# Mutating a nanobody against a beta-lactamase hydrolase-like protein

Our target is the beta-lactamase hydrolase-like protein phosphatase-like domain-containing protein, or possibly one domain of it.

Here is the target sequence: MDIRKIDDSISVAPQIAIEDVAEIARLGFRTLVANRPDQEESGQPAMADIEAAAKEQGLDWVYMPVESGNITDQDVERFAPMIRDAEKPVLAFCRSGTRCTVLWALSSARDHQPEEILSRARNAGYDITGLIPRLMQQAGKR

And here is the starting nanobody, numbered sequentially along its chain: QVQLQESGGGLVQAGGSLRLSCAASGNTSSLEFMGWYRQAPGKEREFVAAITNRGSTNYADSVKGRFTISRDNAKNTVYLQMNSLKPEDTAVYYCASNYGEYWGQGTQVTVSS

The predicted pose of the binder on its target:
């Protein structure tokens, strides 16, 4: 299991196994978010099984899938209030953690400068420099 | 779900030019972002250039004015034209899609002085 901390409120990860959920709870996470569609890849754990494991551990579960190459402004608008209102700390996962990181970055653009957002993503292992034009567009919607 | 294949690397003298290509296959209907990164020996991978499906581009400061990224959506291929090459451009160049979710295997560029 490869948890990548963005800040005190949210961490991201690649696809987790059903068996990882107990350790996620033990580490103190309160909300588990899936940003990956069910059945995206052969051999992928079913989201229903991860959900069942999360509920057994007392974690809040959010299923908010997005398509890797098509993260829309509507997706960002749905993600922002969900993360704001979720019990912290949050663990979000997708295939590689990249979708989760992009969603977090775009939802943070109104509150933080692009340099800070890029720095936090890089410390978590994600270079999203190519997202700068879109981050600036989101910041202009303040 | 996306496979990326780079080509066009090689050995070139300082001041010369190279053109890299990256062909995407698989689920290419969702390629809203494609870009190039590079990694020199003993250094971390760094961003070079990116282009969106609408043609918006972004470049690292170290390559602005020398490198041009372009895209052929009909061929699902992105290109990096590298002009005025310097020895410090020597690296393995990686194609990436979807902000780094998918990566190619890399192509070596070596710039001799």
């Amino acid at each position: 299991m490869d948890i990548r901390k963005i800040d005190d409120s949210i961490s991201v990860a690649p696809q987790i196994a059903i068996e990882d959920v107990a350790e996620i709870a033990r580490l103190g996470f309160r909300t588990l978010v899936a940003n990956r569609p069910d059945q995206e890849e052969s051999g992928q754990p079913a989201m229903a099984d991860i959900e069942a494991a999360a509920k057994e551990q007392g974690l809040d579960w959010v299923y908010m899938p997005v398509e890797s190459g098509n993260i829309t402004d509507q997706d960002v608008e749905r993600f922002a209030p969900m993360i704001r209102d979720a019990e912290k700390p949050v663990l979000a996962f997708c295939r590689s953690g990249t979708r989760c990181t992009v969603l977090w970055a775009l939802s943070s653009a109104r509150d933080h400068q692009p340099e800070e957002i890029l720095s936090r993503a890089r410390n978590a292992g994600y270079d999203i420099t190519g997202l700068i034009p879109r981050l600036m567009q989101q910041a202009g919607k303040r | 779900q996306v496979q990326l294949q780079e080509s066009g690397g090689g050995l070139v003298q300082a001041g010369g030019s190279l053109r890299l290509s990256c062909a995407a296959s698989g689920n290419t209907s969702s390629l809203e972002f494609m870009g190039w990164y590079r990694q020199a020996p003993g250094k971390e991978r760094e961003f070079v250039a990116a282009i969106t499906n609408r043609g918006s581009t972004n470049y690292a400061d170290s390559v602005k004015g020398r490198f041009t990224i372009s895209r052929d959506n009909a061929k699902n291929t992105v290109y990096l034209q590298m002009n005025s090459l310097k020895p410090e451009d020597t690296a393995v160049y990686y194609c990436a899609s979807n902000y780094g979710e998918y990566w190619g295997q890399g192509t070596q560029v070596t710039v001799s002085s």

Every structure and outcome we discuss is a computed prediction, and none has been checked by experiment.

## 1. Asn58Thr

The binder bearing Asn58Thr is predicted to outperform the starting design, our first reference. In the binder's CDR2, Asn58 hydrogen-bonds to the backbone of target Thr129 and rests against Pro133. The shorter threonine gives up that bond and only grazes Thr129, Gly130 and Pro133. So we have less contact and a better result, which the contacts do not explain. We carry Thr58 forward.

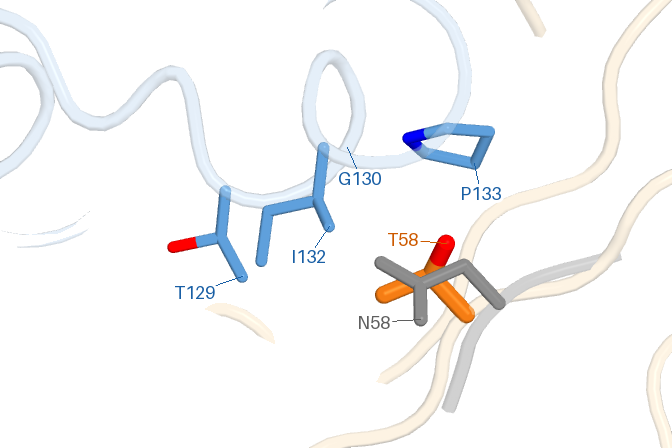
Asn58Thr beside target Thr129, Gly130, Ile132 and Pro133, with the old side chain gray, the new one orange and target residues blue. Throughout, dashed lines are the polar contacts of just the one model drawn; the description keeps to bonds found in a majority of the models.

## 2. Glu101Leu

The predicted effect of Glu101Leu on binding is severely detrimental. Consider what Glu101 does from CDR3: it forms a salt bridge with target Arg99, hydrogen-bonds to Ser68, makes a backbone hydrogen bond to Arg95 and lies against Thr98. With leucine, the model cannot place the binder reliably. A hydrocarbon side chain offers nothing to a hydroxyl or a positive charge, which is probably the trouble. We keep the reference.

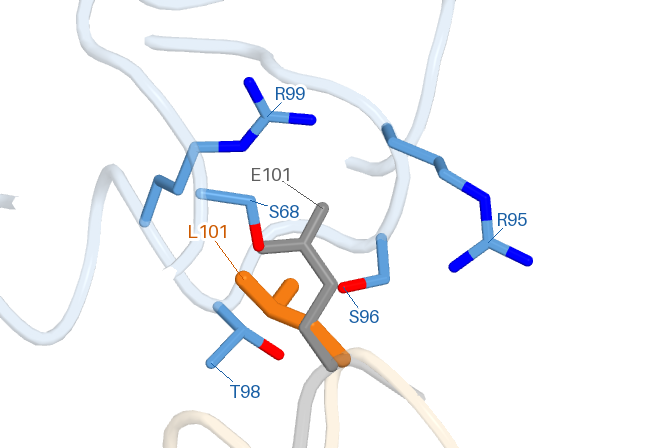
Glu101Leu, with the variant laid onto the earlier design's pose, near target Ser68, Arg95, Ser96, Thr98 and Arg99.

## 3. Ser56Val + Glu101Asp

Under Ser56Val + Glu101Asp, the predicted affinity moves upward. In CDR2, Ser56 only brushes target Pro133, whereas valine settles against its nonpolar ring. In CDR3, aspartate keeps the charge of Glu101 on a shorter side chain. It retains the links to target Ser68, Arg95, Thr98 and Arg99, and adds a hydrogen bond to Ser96 and a salt bridge with Arg95.

Both changes make chemical sense, but they arrive together, so this variant cannot divide the credit. Both enter the new reference.

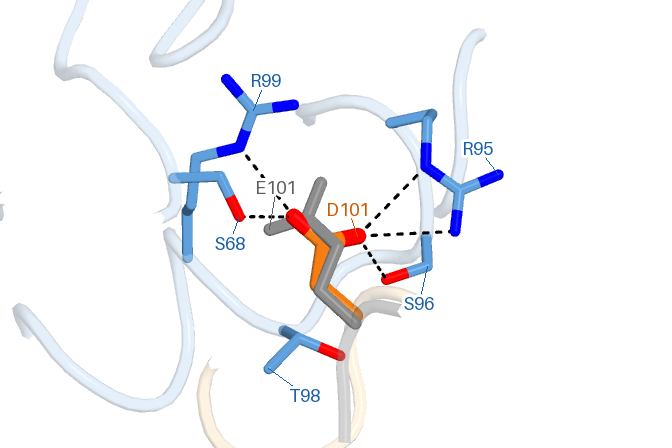
Glu101Asp among target Ser68, Arg95, Ser96, Thr98 and Arg99.

## 4. Ser30Glu

According to the structural model, Ser30Glu sharply decreases binding to the target. Ser30, in CDR1, hydrogen-bonds to target Glu67 and sits against both it and Gly69. Glutamate replaces that bond with a negative charge close to another negative charge, so repulsion is the natural reading. Farther away, binder Gln1 also loses contact with target Glu41. We stay with serine.

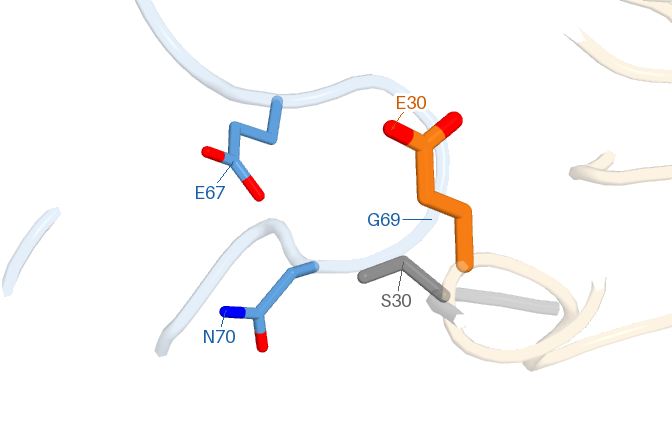
Ser30Glu next to target Glu67, Gly69 and Asn70.

## 5. Val56Ile + Asp101Asn

The binder bearing Val56Ile + Asp101Asn is predicted to fall far short of the reference. No dependable binding arrangement emerges, so we can reason only from the old contacts. Isoleucine adds bulk where valine meets target Pro133. Asparagine has nearly the shape of aspartate but lacks the charge that pairs with target Arg95 and Arg99. After Glu101Leu, we might suspect the missing charge, although either mutation could contribute. We keep neither.

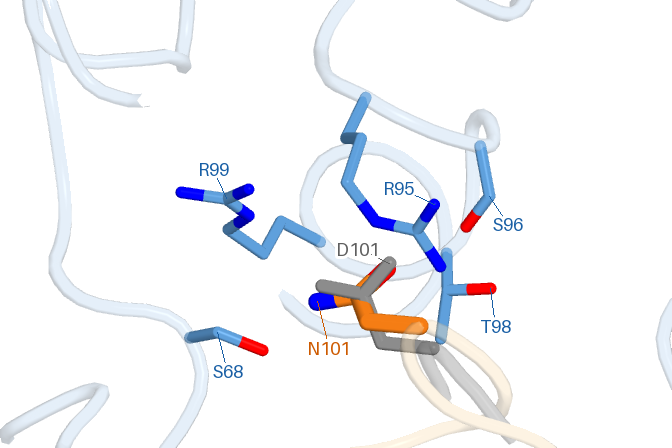
Asp101Asn, with the variant superposed on the earlier design's pose, near target Ser68, Arg95, Ser96, Thr98 and Arg99.

## 6. Asp101Ser

The computed effect of Asp101Ser on binding is strongly detrimental. This time position 101 changes alone, and again the model finds no placement it can trust. Serine is small and can hydrogen-bond, but it cannot replace the salt bridges to target Arg95 and Arg99. We infer that polarity is not enough here and that the site wants a negative charge. Asp101 stays.

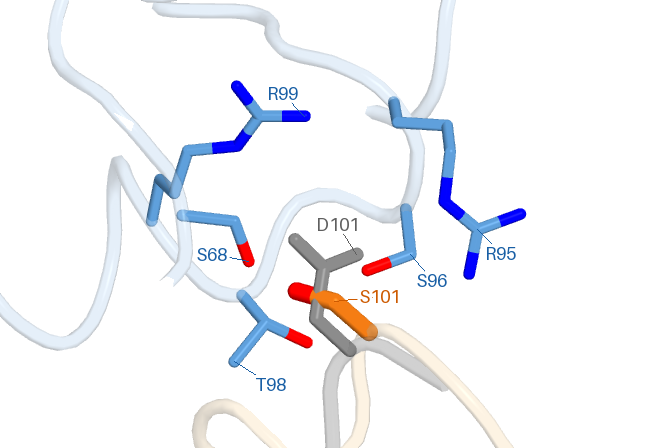
Asp101Ser, with the variant overlaid on the earlier design's pose, near target Ser68, Arg95, Ser96, Thr98 and Arg99.

## 7. Phe33Val

With Phe33Val, the modelled affinity rises. The ring of Phe33, in CDR1, lies against target Gly130, while the smaller valine has no lasting contact with the target. The binder's framework residue Phe47 also loses a backbone hydrogen bond to target Asp127. Perhaps removing the ring lets neighboring residues settle more comfortably, but the contacts themselves do not account for the gain. Val33 joins the reference.

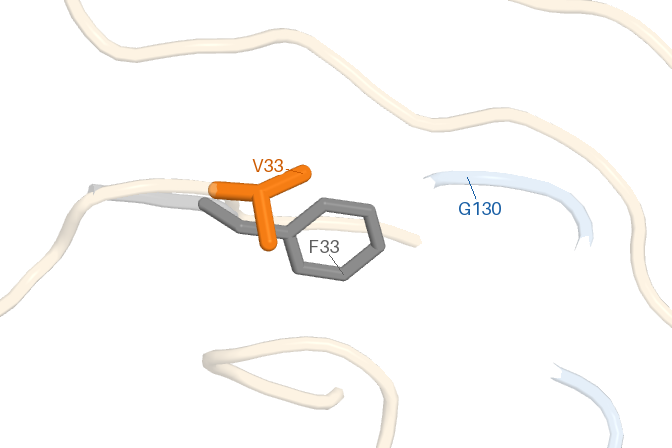
Phe33Val opposite target Gly130.

## 8. Tyr102Phe

In the model, Tyr102Phe greatly decreases binding to the target. Notice how little we remove: just a hydroxyl group. Tyr102, in CDR3, leans on target Arg95, but phenylalanine leaves that contact and only skims Ser68. Binder Ser30 loses its hydrogen bond to target Glu67 as well. The hydroxyl may help hold the ring beside the arginine, though we see no hydrogen bond from it to the target. We retain tyrosine.

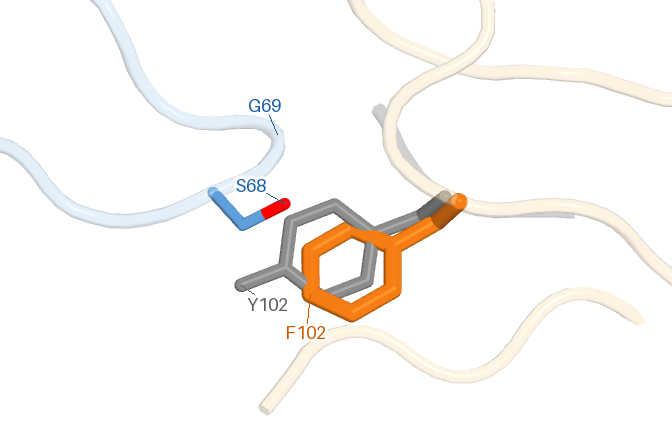
Tyr102Phe, with the old binder laid onto the new pose, beside target Ser68 and Gly69.

## 9. Asn98Leu + Asp101Glu

The binder bearing Asn98Leu + Asp101Glu is expected to underperform the reference by a wide margin. Its position on the target becomes uncertain. Asn98, in CDR3, hydrogen-bonds to target Ser68 and touches Gly69, and a leucine side chain cannot make that bond. Glutamate keeps the charge at 101 but lengthens its reach toward the target's arginines.

Earlier designs dock with Glu101, so suspicion falls on Leu98 or on the combination, though nothing here separates them. Both mutations are dropped.

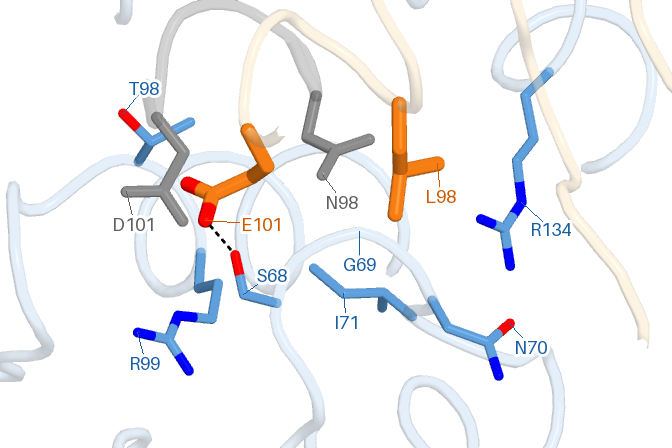
Asn98Leu + Asp101Glu with target Ser68, Gly69, Asn70, Ile71, Thr98, Arg99 and Arg134.

## 10. Gly100Thr

The effect of Gly100Thr on predicted binding is highly unfavorable. Gly100, in CDR3, makes only faint contact with target Ser96 and Thr98. Threonine gains a hydrogen bond to target Ser68, binder Tyr102 now touches that serine, and binder Thr52 and Thr58 come to rest on target Pro133.

But look at the cost. Binder Ser30 loses its hydrogen bond to target Glu67, binder Glu32 leaves target Gly69, and framework Tyr37 loses its hydrogen bond to the backbone of target Asp127. A side chain here seems to disturb the wider fit, so we keep glycine.

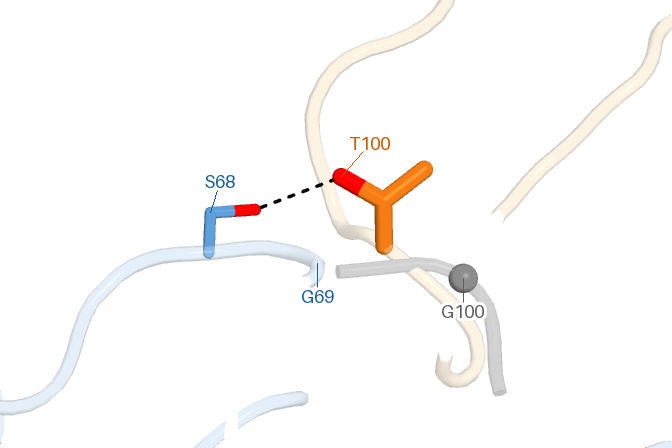
Gly100Thr, with the old binder superposed on the new pose, beside target Ser68 and Gly69.

## 11. Val56Ser

Under Val56Ser, the predicted affinity stays about where it is. Serine, the original residue, now contacts target Pro133 just as valine does, so this CDR2 position appears to accept either small side chain. That also suggests Glu101Asp supplies most of the gain in variant 3, with the caveat that position 33 has changed since then. The reference keeps Val56.

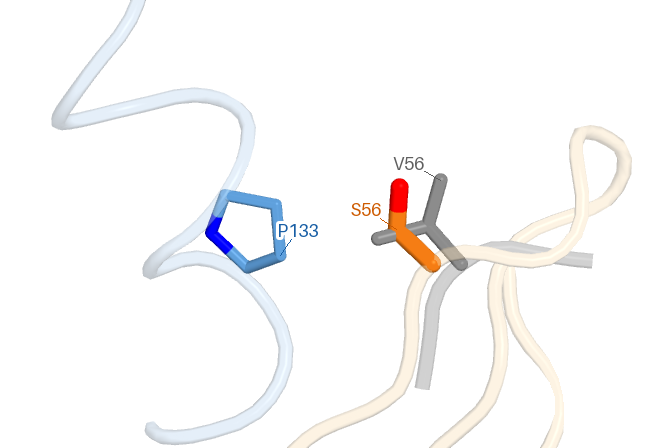
Val56Ser against target Pro133.

## 12. Gly100Ser

According to the model, Gly100Ser weakens binding considerably. Like threonine, serine hydrogen-bonds to target Ser68, and the binder shifts on the target. Binder Gln1 gains a backbone hydrogen bond to target Glu67, while binder Ser30 trades its bond to Glu67 for one to Asn70 and touches Thr72. Once more, binder Glu32 loses target Gly69, and binder Tyr37 loses its bond to target Asp127.

Since even this small side chain costs the same contacts, the loop probably needs glycine's compactness or its backbone freedom. Gly100 remains.

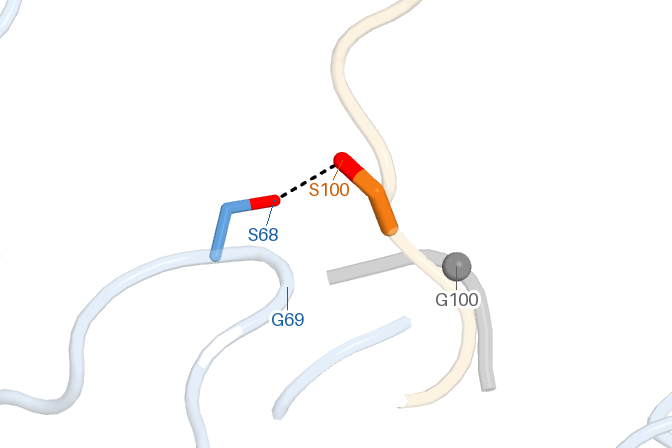
Gly100Ser, with the old binder overlaid on the new pose, beside target Ser68 and Gly69.

## 13. Glu32Lys + Asp101Glu

The binder bearing Glu32Lys + Asp101Glu is predicted to underperform the reference. In CDR1, lysine still touches target Gly69, but reversing the charge removes the salt bridge from Glu32 to target Arg134. Glu101 keeps the salt bridge with target Arg99 and the backbone bond to Arg95, yet loses the Arg95 salt bridge and the hydrogen bonds to Ser68 and Ser96.

Elsewhere, binder Phe47 regains its backbone bond to target Asp127, and binder Ser30 loses its bond to target Glu67. Each mutation gives up a charge pair, so either could explain the decline. Neither goes forward.

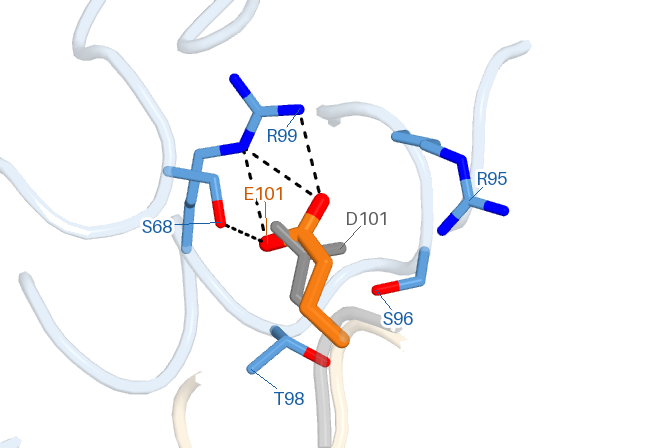
Asp101Glu amid target Ser68, Arg95, Ser96, Thr98 and Arg99.

## 14. Tyr102Glu

The modelled effect of Tyr102Glu on binding is very damaging. You might expect an acid to suit target Arg95, yet the binder no longer docks convincingly. Glutamate lacks the flat ring that lies against the arginine, and target Glu40 and Glu41 nearby may repel it. Taken with the phenylalanine result, this suggests that both the ring and the hydroxyl matter. Tyr102 stays.

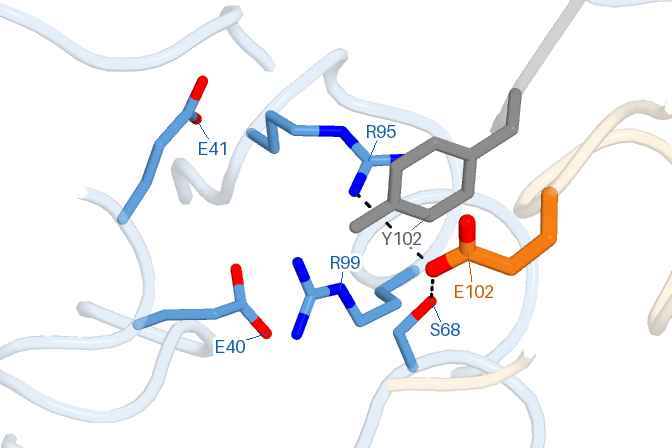
Tyr102Glu with target Glu40, Glu41, Ser68, Arg95 and Arg99.

## 15. Asp101Thr + Tyr102His

Under Asp101Thr + Tyr102His, the expected affinity drops steeply. The model cannot settle on a bound arrangement. Threonine removes the charge facing target Arg95 and Arg99, and histidine puts a smaller, more polar ring where tyrosine meets Arg95. Both positions are sensitive on their own, so we cannot assign the loss to one. The reference stands.

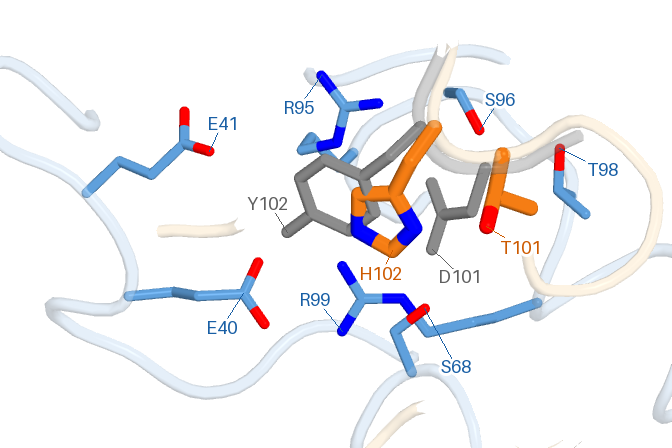
Asp101Thr + Tyr102His, with the variant laid onto the earlier design's pose, near target Glu40, Glu41, Ser68, Arg95, Ser96, Thr98 and Arg99.

## What this target wants

Our best design is variant 7, which carries Phe33Val + Ser56Val + Asn58Thr + Glu101Asp. It is predicted to bind far better than the starting nanobody, and its interface is modelled with confidence.

Here is its sequence: QVQLQESGGGLVQAGGSLRLSCAASGNTSSLEVMGWYRQAPGKEREFVAAITNRGVTTYADSVKGRFTISRDNAKNTVYLQMNSLKPEDTAVYYCASNYGDYWGQGTQVTVSS

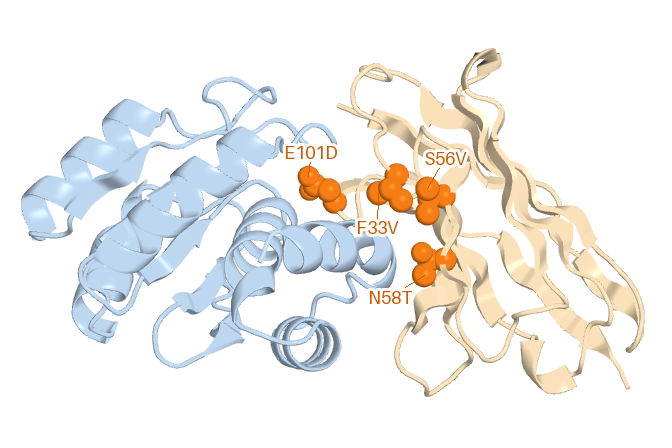
The whole final complex, with the target pale blue, the binder pale orange and the side chains that differ from the start as orange spheres.

So what do the predictions favor? Above all, they favor an acid at binder position 101, preferably aspartate, which reaches target Arg95, Arg99, Ser68 and Ser96. They want glycine just before it and tyrosine just after, resting on Arg95. In CDR1, they favor Ser30 as a hydrogen-bond partner for target Glu67.

Binder Asn98 bonding to target Ser68 and binder Glu32 pairing with target Arg134 look worth keeping, though we change each only alongside another mutation. Binder Tyr99 against target Val102, Gly130 and Leu131, and framework Tyr37 and Phe47 along target Asp127 to Gly130, complete the interface but go untested. At the margins, the predictions prefer valine at 33 and threonine at 58, and accept valine or serine at 56.

They warn against a neutral residue at 101, an acid facing target Glu67, replacing Tyr102 and adding a side chain at 100, where a new hydrogen bond comes at the expense of the wider fit.